The binder covers a helical face of the lactose/cellobiose-specific IIA subunit of a Bacillota phosphotransferase system (PTS). This surface is a strip of aliphatic and aromatic side chains with charged residues along its edges. The 73-residue minibinder lies against it mainly through its first and third helices.

Target sequence: MEALEQICFEIISNVGGARSSYIEAIDLARKREFEQAQASVKQGEEYFLAGHQAHARLIQKEASKEGVNVSLLLMHAEDQLMSAETFRILADCFMELYQDLEKVG

Starting binder: SRRIIRQAMDALKELIIRRASSDDDDDDDEDIEKPARKLRRLLAELKRSGNPDDVIIAEWFEEAFEDIMNENN

Structure prediction before any mutation:
């Protein structure tokens, strides 16, 4: 149980870093700072990979031992992982949008 | 939620295209108005969802809409 909570906090922490990086990328794209926006996306991808790898360790733990107890913390960690993926997609979409807008202008 | 976000993004892309294809000396309000109305409806739906992330996302779409409508070249 304690190890599960540690993995969940690791997921949540890294997903938080990813979300913050993707939000920064969108803000930079709105300012037409596309090189910096891309750098923030790459930073977010690094955080997301770390969170996803922690999630993979959770899956390995369940597969090698009898199941894990569902908890509000686990549900929150999984929800946050899905949220970060949504923000990654949005960052890519908004970067494309503002690049298209720059071409018009 | 993803469906609404996709449709809102498509509406923004359509607005850019329609602004880019219009002459500088004319304003085709009907070509712009339809996707703008659709976008406003979609963003209102996002804000009503009760999900805090959807409110942030709607704010980004609102800012993008303002940028597109104020970007007159």
């Amino acid at each position: 149980m304690e190890a599960l909570e540690q993995i969940c906090f690791e997921i949540i922490s890294n997903v938080g870093g990813a979300r913050s990086s993707y939000i920064e990328a969108i803000d930079l794209a709105r300012k037409r700072e596309f090189e910096q926006a891309q750098a923030s996306v790459k930073q977010g991808e690094e955080y997301f990979l770390a969170g996803h790898q922690a999630h993979a360790r959770l899956i390995q733990k369940e597969a090698s031992k009898e199941g894990v107890n569902v908890s509000l913390l686990l549900m929150h960690a999984e929800d946050q992982l899905m949220s970060a993926e949504t923000f990654r997609i949005l960052a890519d979409c908004f970067m494309e949008l503002y690049q298209d807008l720059e071409k018009v202008g | 939620s993803r469906r609404i976000i996709r449709q809102a993004m498509d509406a923004l892309k359509e607005l850019i295209i329609r602004r880019a294809s219009s002459d500088d000396d004319d304003d085709d309000d009907e070509d712009i108005e339809k996707p703008a109305r659709k976008l406003r409806r979609l963003l209102a739906e996002l804000k009503r969802s009760g999900n805090p992330d959807d409110v942030i996302i709607a704010e980004w779409f609102e800012e993008a809409f303002e940028d597109i409508m104020n970007e007159n070249n």

All structures and binding effects here are model predictions, and none is an experimental finding. Substitutions always refer to the binder. Each variant is compared with the parent sequence, meaning the best design up to that point.

## Variant 1: K13V+D53V+W60A

K13 forms a salt bridge with target E96. D53 pairs with target R19, hydrogen-bonds to S83 and touches F87, while W60 spreads across target I23, I26, F87, L90 and F94. The combination is predicted to be strongly deleterious, and no reliable complex emerges. Shrinking position 60 to a methyl group plausibly empties the middle of the interface, although the lost polar contacts may contribute.

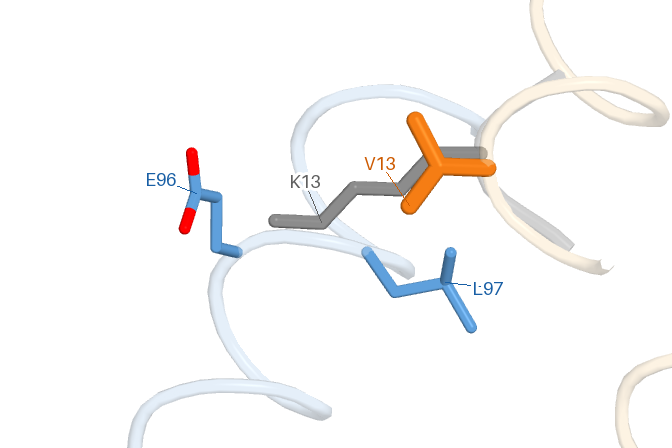
K13V overlaid on the parent's pose near target E96 and L97, with the old side chain gray, the new one orange and target residues blue. Throughout, dashed lines are the polar contacts of just the one model drawn; only those that persist from model to model count as bonds in the text.

## Variant 2: L12D+I68F

L12 rests on target L97, and I68 on target L101. The predicted effect is strongly negative, with no dependable binding pose. A carboxylate is a poor partner for leucine, and a rigid phenyl ring may not fit where isoleucine does. Either could be responsible.

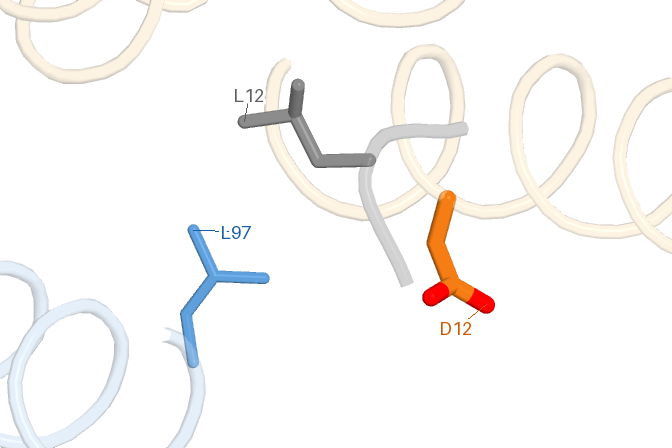
L12D overlaid on the parent's pose beside target L97.

## Variant 3: M9Q+I57E

M9 contacts target C93 and F94, while I57 lies against target F87 and L90. This variant badly underperforms in silico and cannot be placed on the target with confidence. Both substitutions bring polar groups onto the hydrophobic strip, where shedding their water is probably costly.

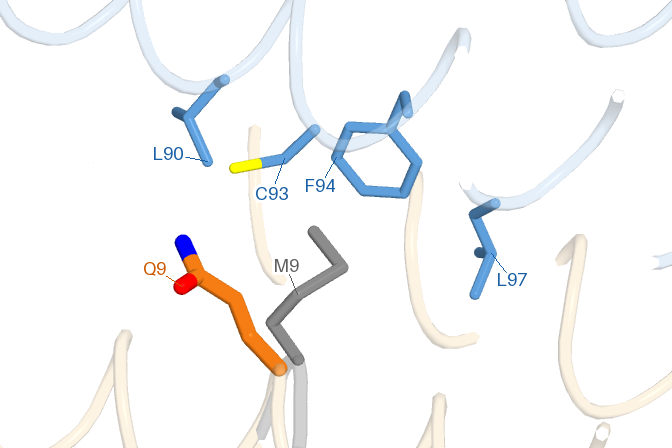
M9Q overlaid on the parent's pose among target L90, C93, F94 and L97.

## Variant 4: I68R+E71M

Both original residues touch target L101, and E71 also forms a salt bridge with target R32. The pair is predicted to be strongly deleterious.

R68 and M71 still reach L101, but the salt bridge goes and the packing shifts. Binder M9 trades target F94 for I89 and L90, and binder F61 picks up L90. Binder L12 and A20 lose target L97 and V104, respectively. One reading is that arginine suits this nonpolar spot poorly and unsettles the neighboring helix.

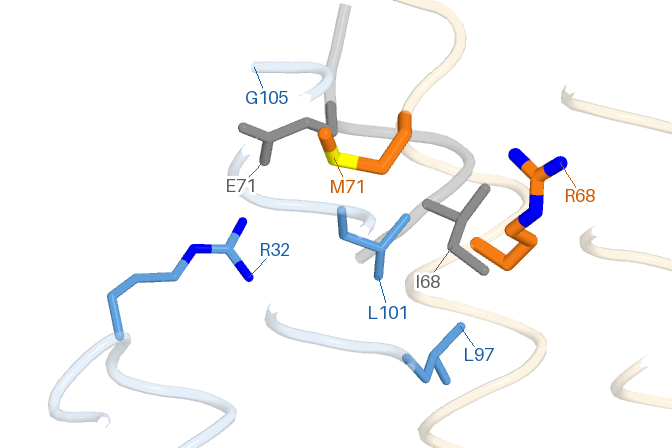
I68R+E71M with target R32, L97, L101 and G105.

## Variant 5: I68T+N73D

I68 packs against target L101, whereas the terminal N73 has no lasting contact. The predicted effect is negative. T68 only grazes L101 and D73 stays off the target, so the likelier cause is threonine's smaller, more polar side chain covering the leucine less well.

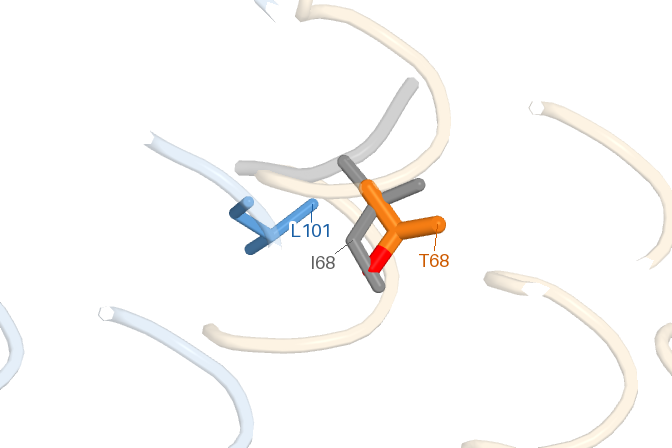
I68T beside target L101.

## Variant 6: A20E+A64R+D67K

A20 touches target V104. A64 and D67 both lie against target Y98, with D67 also hydrogen-bonding to it. The variant underperforms by a wide margin in silico, yielding no trustworthy pose. Long charged side chains may be hard to accommodate at the alanine sites, and two new positive charges near target R30 could add repulsion.

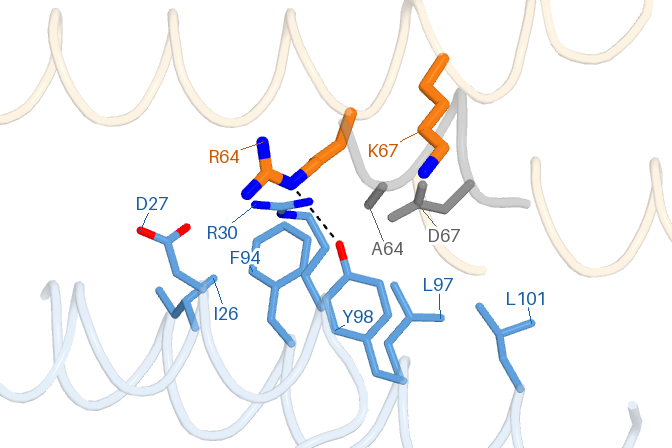
A64R+D67K with target I26, D27, R30, F94, L97, Y98 and L101.

## Variant 7: R2K+I57V+I68H

R2 hydrogen-bonds to target T86, I57 covers target F87 and L90, and I68 meets target L101. Together the substitutions are predicted to be strongly deleterious, and the binder finds no convincing placement. Valine is a carbon shorter than isoleucine and histidine is more polar, so two hydrophobic contacts may weaken at once. The share due to R2K is unknown.

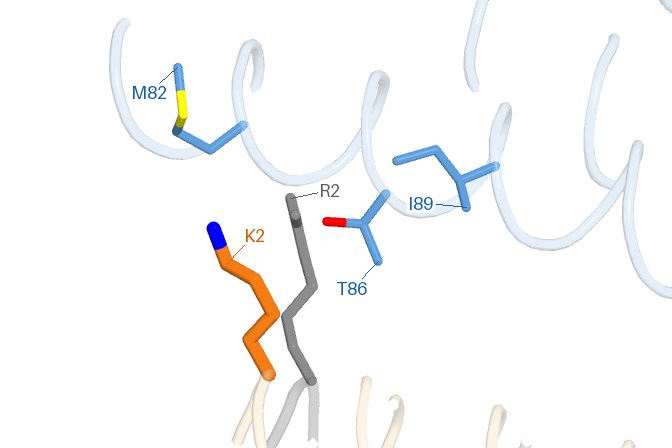
R2K near target M82, T86 and I89.

## Variant 8: L12F+D67N

L12 sits on target L97, and D67 both packs against and hydrogen-bonds to target Y98. This variant underperforms the parent sequence in silico.

F12 keeps L97, while N67 retains only the hydrogen bond. Binder W60 gains target R30, but binder R2, M9 and A20 lose target T86, F94 and V104, respectively. These losses along helix 1 suggest that the bulkier ring displaces it, though D67N may also matter.

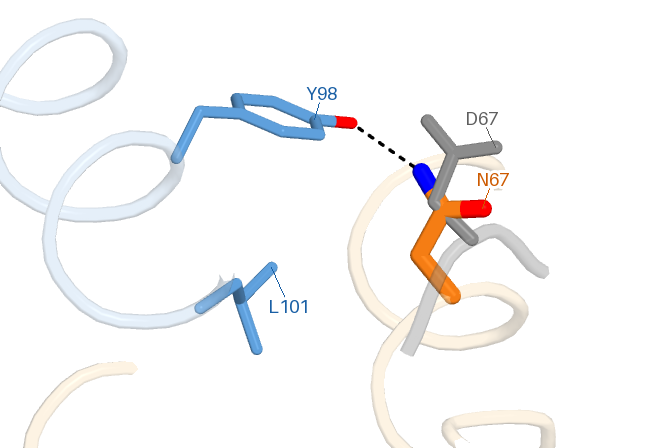
D67N beside target Y98 and L101.

## Variant 9: D53S+E63K

D53 engages target R19, S83 and F87, and E63 lies against target R30. The result is predicted to be neutral. S53 merely brushes R19 and F87, K63 still contacts R30, and binder R2 loses its hydrogen bond to target T86. These polar contacts at the rim appear dispensable, perhaps because water readily replaces them.

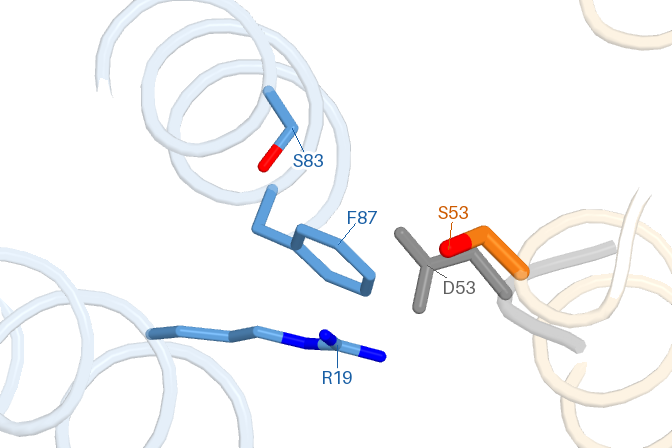
D53S near target R19, S83 and F87.

## Variant 10: F61M+E63N+E71A

F61 contacts target F94, E63 contacts target R30, and E71 touches target L101 while pairing with R32. The predicted effect is positive, and this becomes the parent sequence.

M61, N63 and A71 keep the same packing partners, but the salt bridge disappears. Binder W60 also loses target L90, and binder A64 loses target Y98. Flexible methionine might settle against F94 more easily than a second ring, but the contacts do not explain the gain, and no single substitution can be credited.

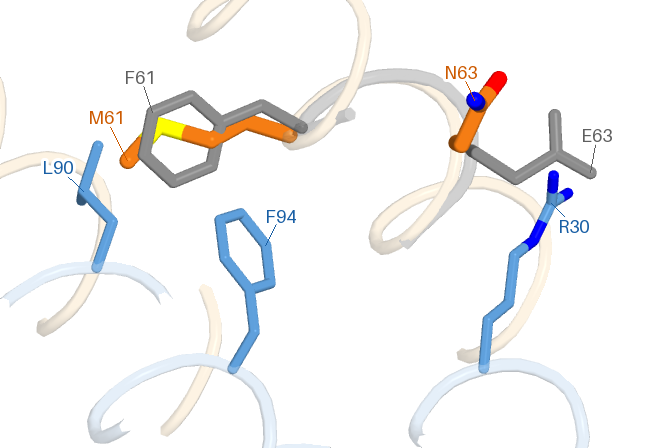
F61M+E63N with target R30, L90 and F94.

## Variant 11: M9L+W60L

M9 touches target C93 and F94, and W60 now spans target I23, I26, F87 and F94. The pair is predicted to be beneficial and is carried forward into the parent sequence.

L9 keeps C93, L60 keeps I26 and F94, and binder I56 comes into contact with target F87. Leucine favors helices and, unlike the alanine tried at 60, retains substantial hydrophobic bulk. Removing the large indole may let helix 3 seat better, although M9L could contribute too.

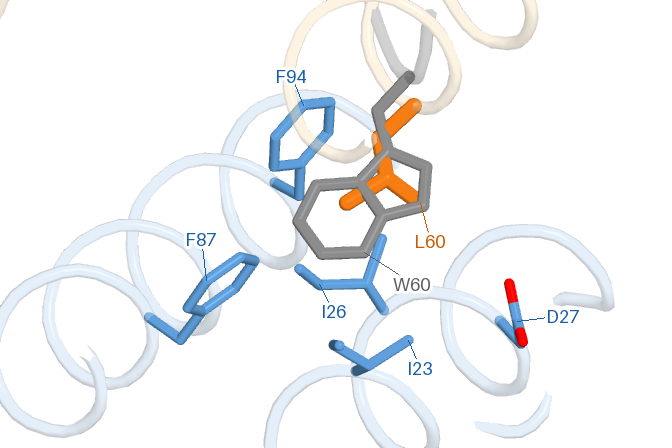
W60L among target I23, I26, D27, F87 and F94.

## Variant 12: L12Y+L60I

L12 rests on target L97, and L60 bridges target I26 and F94. In silico, this variant underperforms severely.

Y12 reaches both F94 and L97, while I60 keeps only I26. Binder I16, A20 and D67 lose target D100, V104 and R30, respectively. As in variant 8, a ring at 12 accompanies lost contacts along helix 1, which suggests crowding. Isoleucine's branch near the backbone may also be the wrong shape for reaching F94.

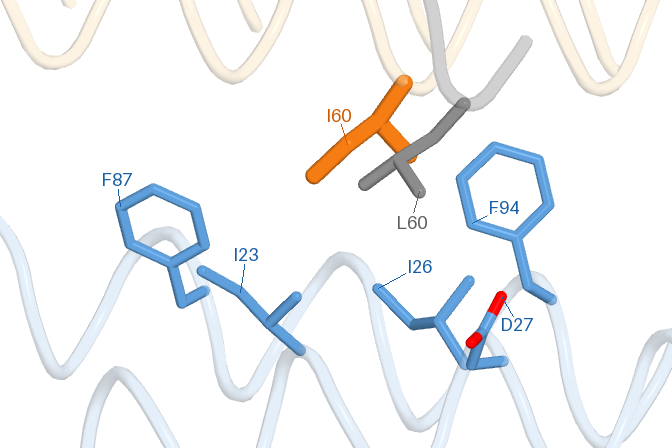
L60I among target I23, I26, D27, F87 and F94.

## Variant 13: A11V+N63D

A11 has no stable target contact, and N63 lies against target R30. The predicted effect is neutral. V11 stays off the target. D63 forms a salt bridge with R30, but binder D67 stops packing on that arginine, so one interaction may simply replace another.

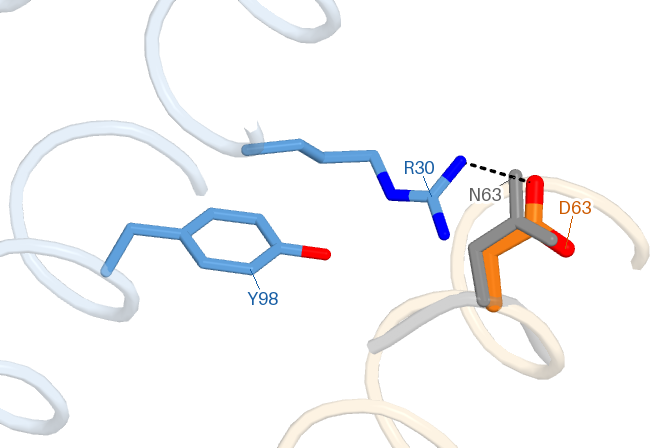
N63D near target R30 and Y98.

## Variant 14: A11V+I56E

A11 is outside the interface, while I56 touches target F87. The variant performs about level with the parent sequence in silico. V11 again adds no contact. E56 keeps F87 and pairs with target R19, while binder D67 loses its packing on target R30. Position 56 seems close enough to the edge for a carboxylate to be tolerated.

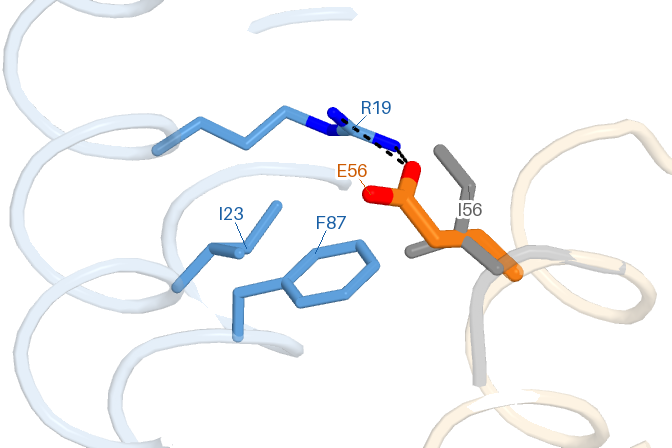
I56E with target R19, I23 and F87.

## Variant 15: D27A+A64V

Binder D27 sits in a loop with no persistent target contact, and A64 now touches target F94. These substitutions are predicted to be neutral.

A27 remains uninvolved, while V64 contacts both F94 and Y98. Binder D67 loses its hydrogen bond and packing with Y98, and binder E66 gains a salt bridge to target R30. The extra hydrophobic contact probably offsets what D67 gives up.

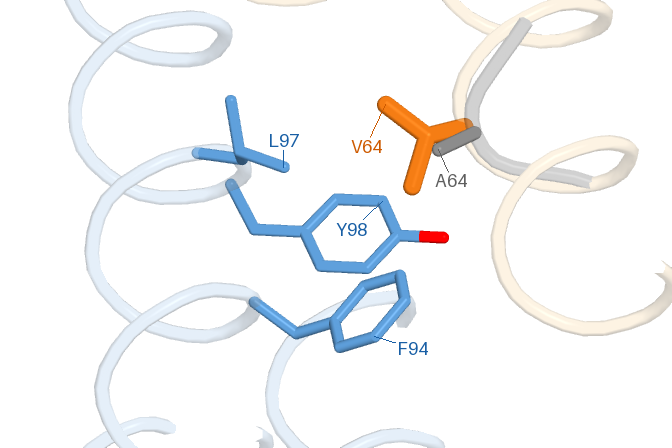
A64V beside target F94, L97 and Y98.

## Variant 16: I5L+L9A+I16K

I5 grazes target L90, L9 contacts target C93, and I16 covers target L97, D100, L101 and V104. The predicted effect is strongly negative.

L5 only skims target T86, and A9 loses steady contact. K16 forms a salt bridge with D100 and retains L97 and L101, but both it and binder A20 lose V104. The new ion pair apparently cannot repay the loss of hydrophobic packing along helix 1.

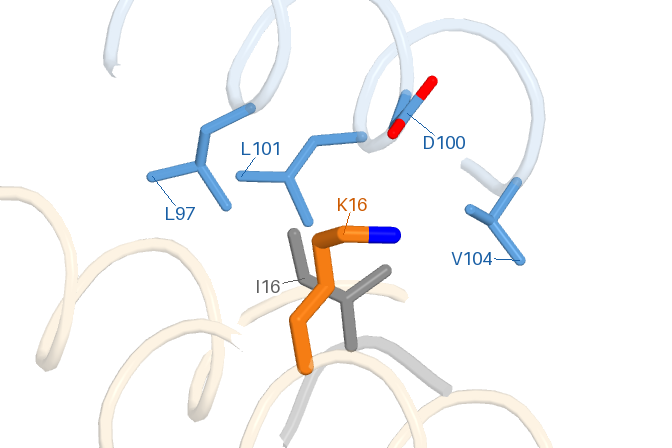
I16K among target L97, D100, L101 and V104.

## Variant 17: A20Y+I56E

A20 meets target V104, and I56 meets target F87. No appreciable change is predicted. Y20 reaches L101 as well as V104, while binder I16 loses target D100. E56 exchanges F87 for a salt bridge with target R19. The end of helix 1 seems to have room for a ring, with no evident net benefit.

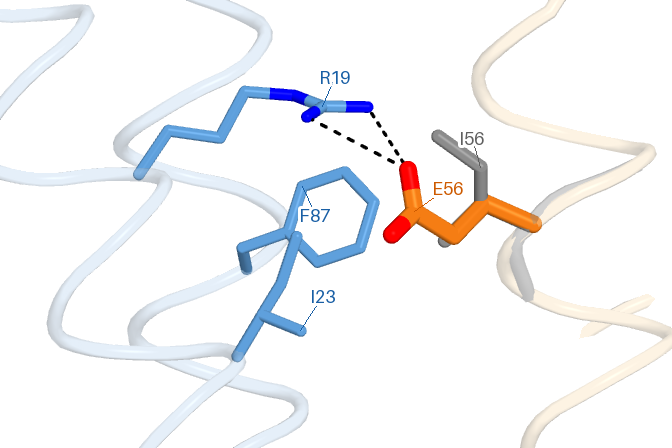
I56E shown against target R19, I23 and F87.

## Variant 18: D28A+D29N+I56E

D28 and D29, at the lead-in to helix 2, make no steady target contact, and I56 lies on target F87. The set is predicted to be neutral. A28 and N29 stay clear of the target, and E56 again swaps F87 for pairing with target R19, apparently an even trade.

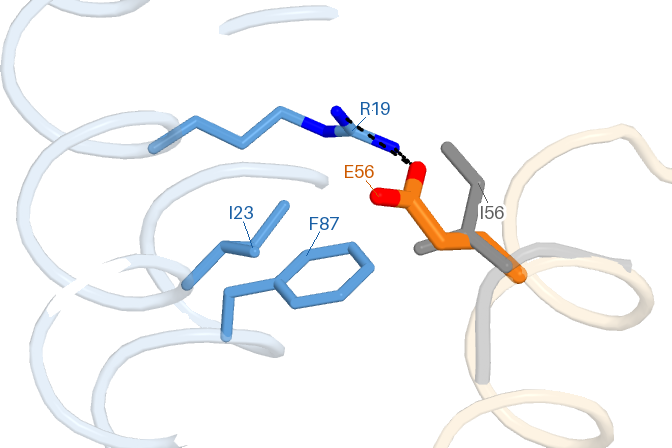
I56E and the neighboring target residues R19, I23 and F87.

## Variant 19: A8G+R19A+I56E

A8 has no regular target contact, binder R19 brushes target L101, and I56 touches target F87. Here the predicted effect is neutral.

Neither G8 nor A19 engages the target. E56 packs against target I23 and F87 without a salt bridge, and binder L9 gains target F94. Variants with I56E thus fare alike with or without the ion pair, suggesting that it adds little.

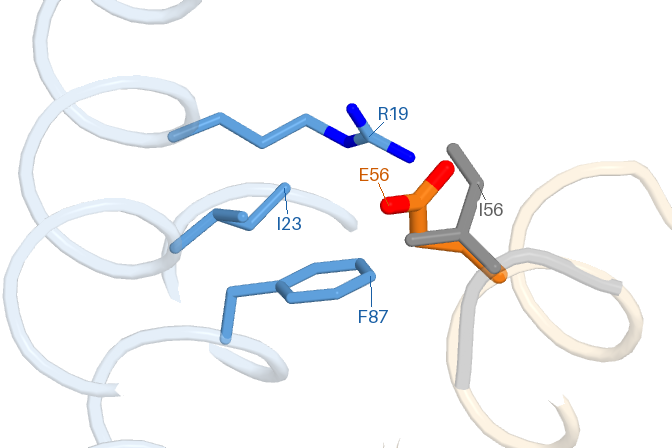
I56E alongside target R19, I23 and F87.

## The resulting design and the target's preferences

The best design overall is variant 11, which carries M9L+W60L+F61M+E63N+E71A. It far outperforms the starting binder in silico, and its interface is modelled with confidence.

Final binder: SRRIIRQALDALKELIIRRASSDDDDDDDEDIEKPARKLRRLLAELKRSGNPDDVIIAELMENAFEDIMNANN

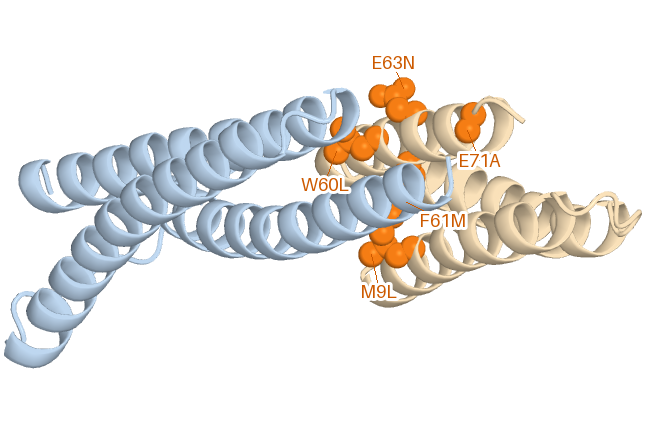
The final complex, with the target pale blue, the binder pale orange and side chains that differ from the start shown as orange spheres.

The predictions favor medium-sized nonpolar side chains along the hydrophobic strip. On helix 1, binder L9 meets target C93, L12 meets L97, and I16 covers the stretch from L97 to V104. On helix 3, binder I57 covers target F87 and L90, L60 bridges I26 and F94, M61 and A64 adjoin F94, and I68 meets L101.

The rim looks more permissive. Binder positions 53, 56 and 63 accept different polar residues, 20 accepts tyrosine and 64 accepts valine. Binder D67 pairs with target R30 and hydrogen-bonds to Y98, but added salt bridges bring no predicted gain.

The predictions argue against polar or charged residues at binder positions 9, 12, 16, 57 and 68, aromatic rings at 12, and alanine at 9 or 60. Isoleucine at 60, valine at 57, phenylalanine at 68 and the charged set A20E+A64R+D67K are also suspect. Because every variant combines substitutions, these position-level preferences remain inferences.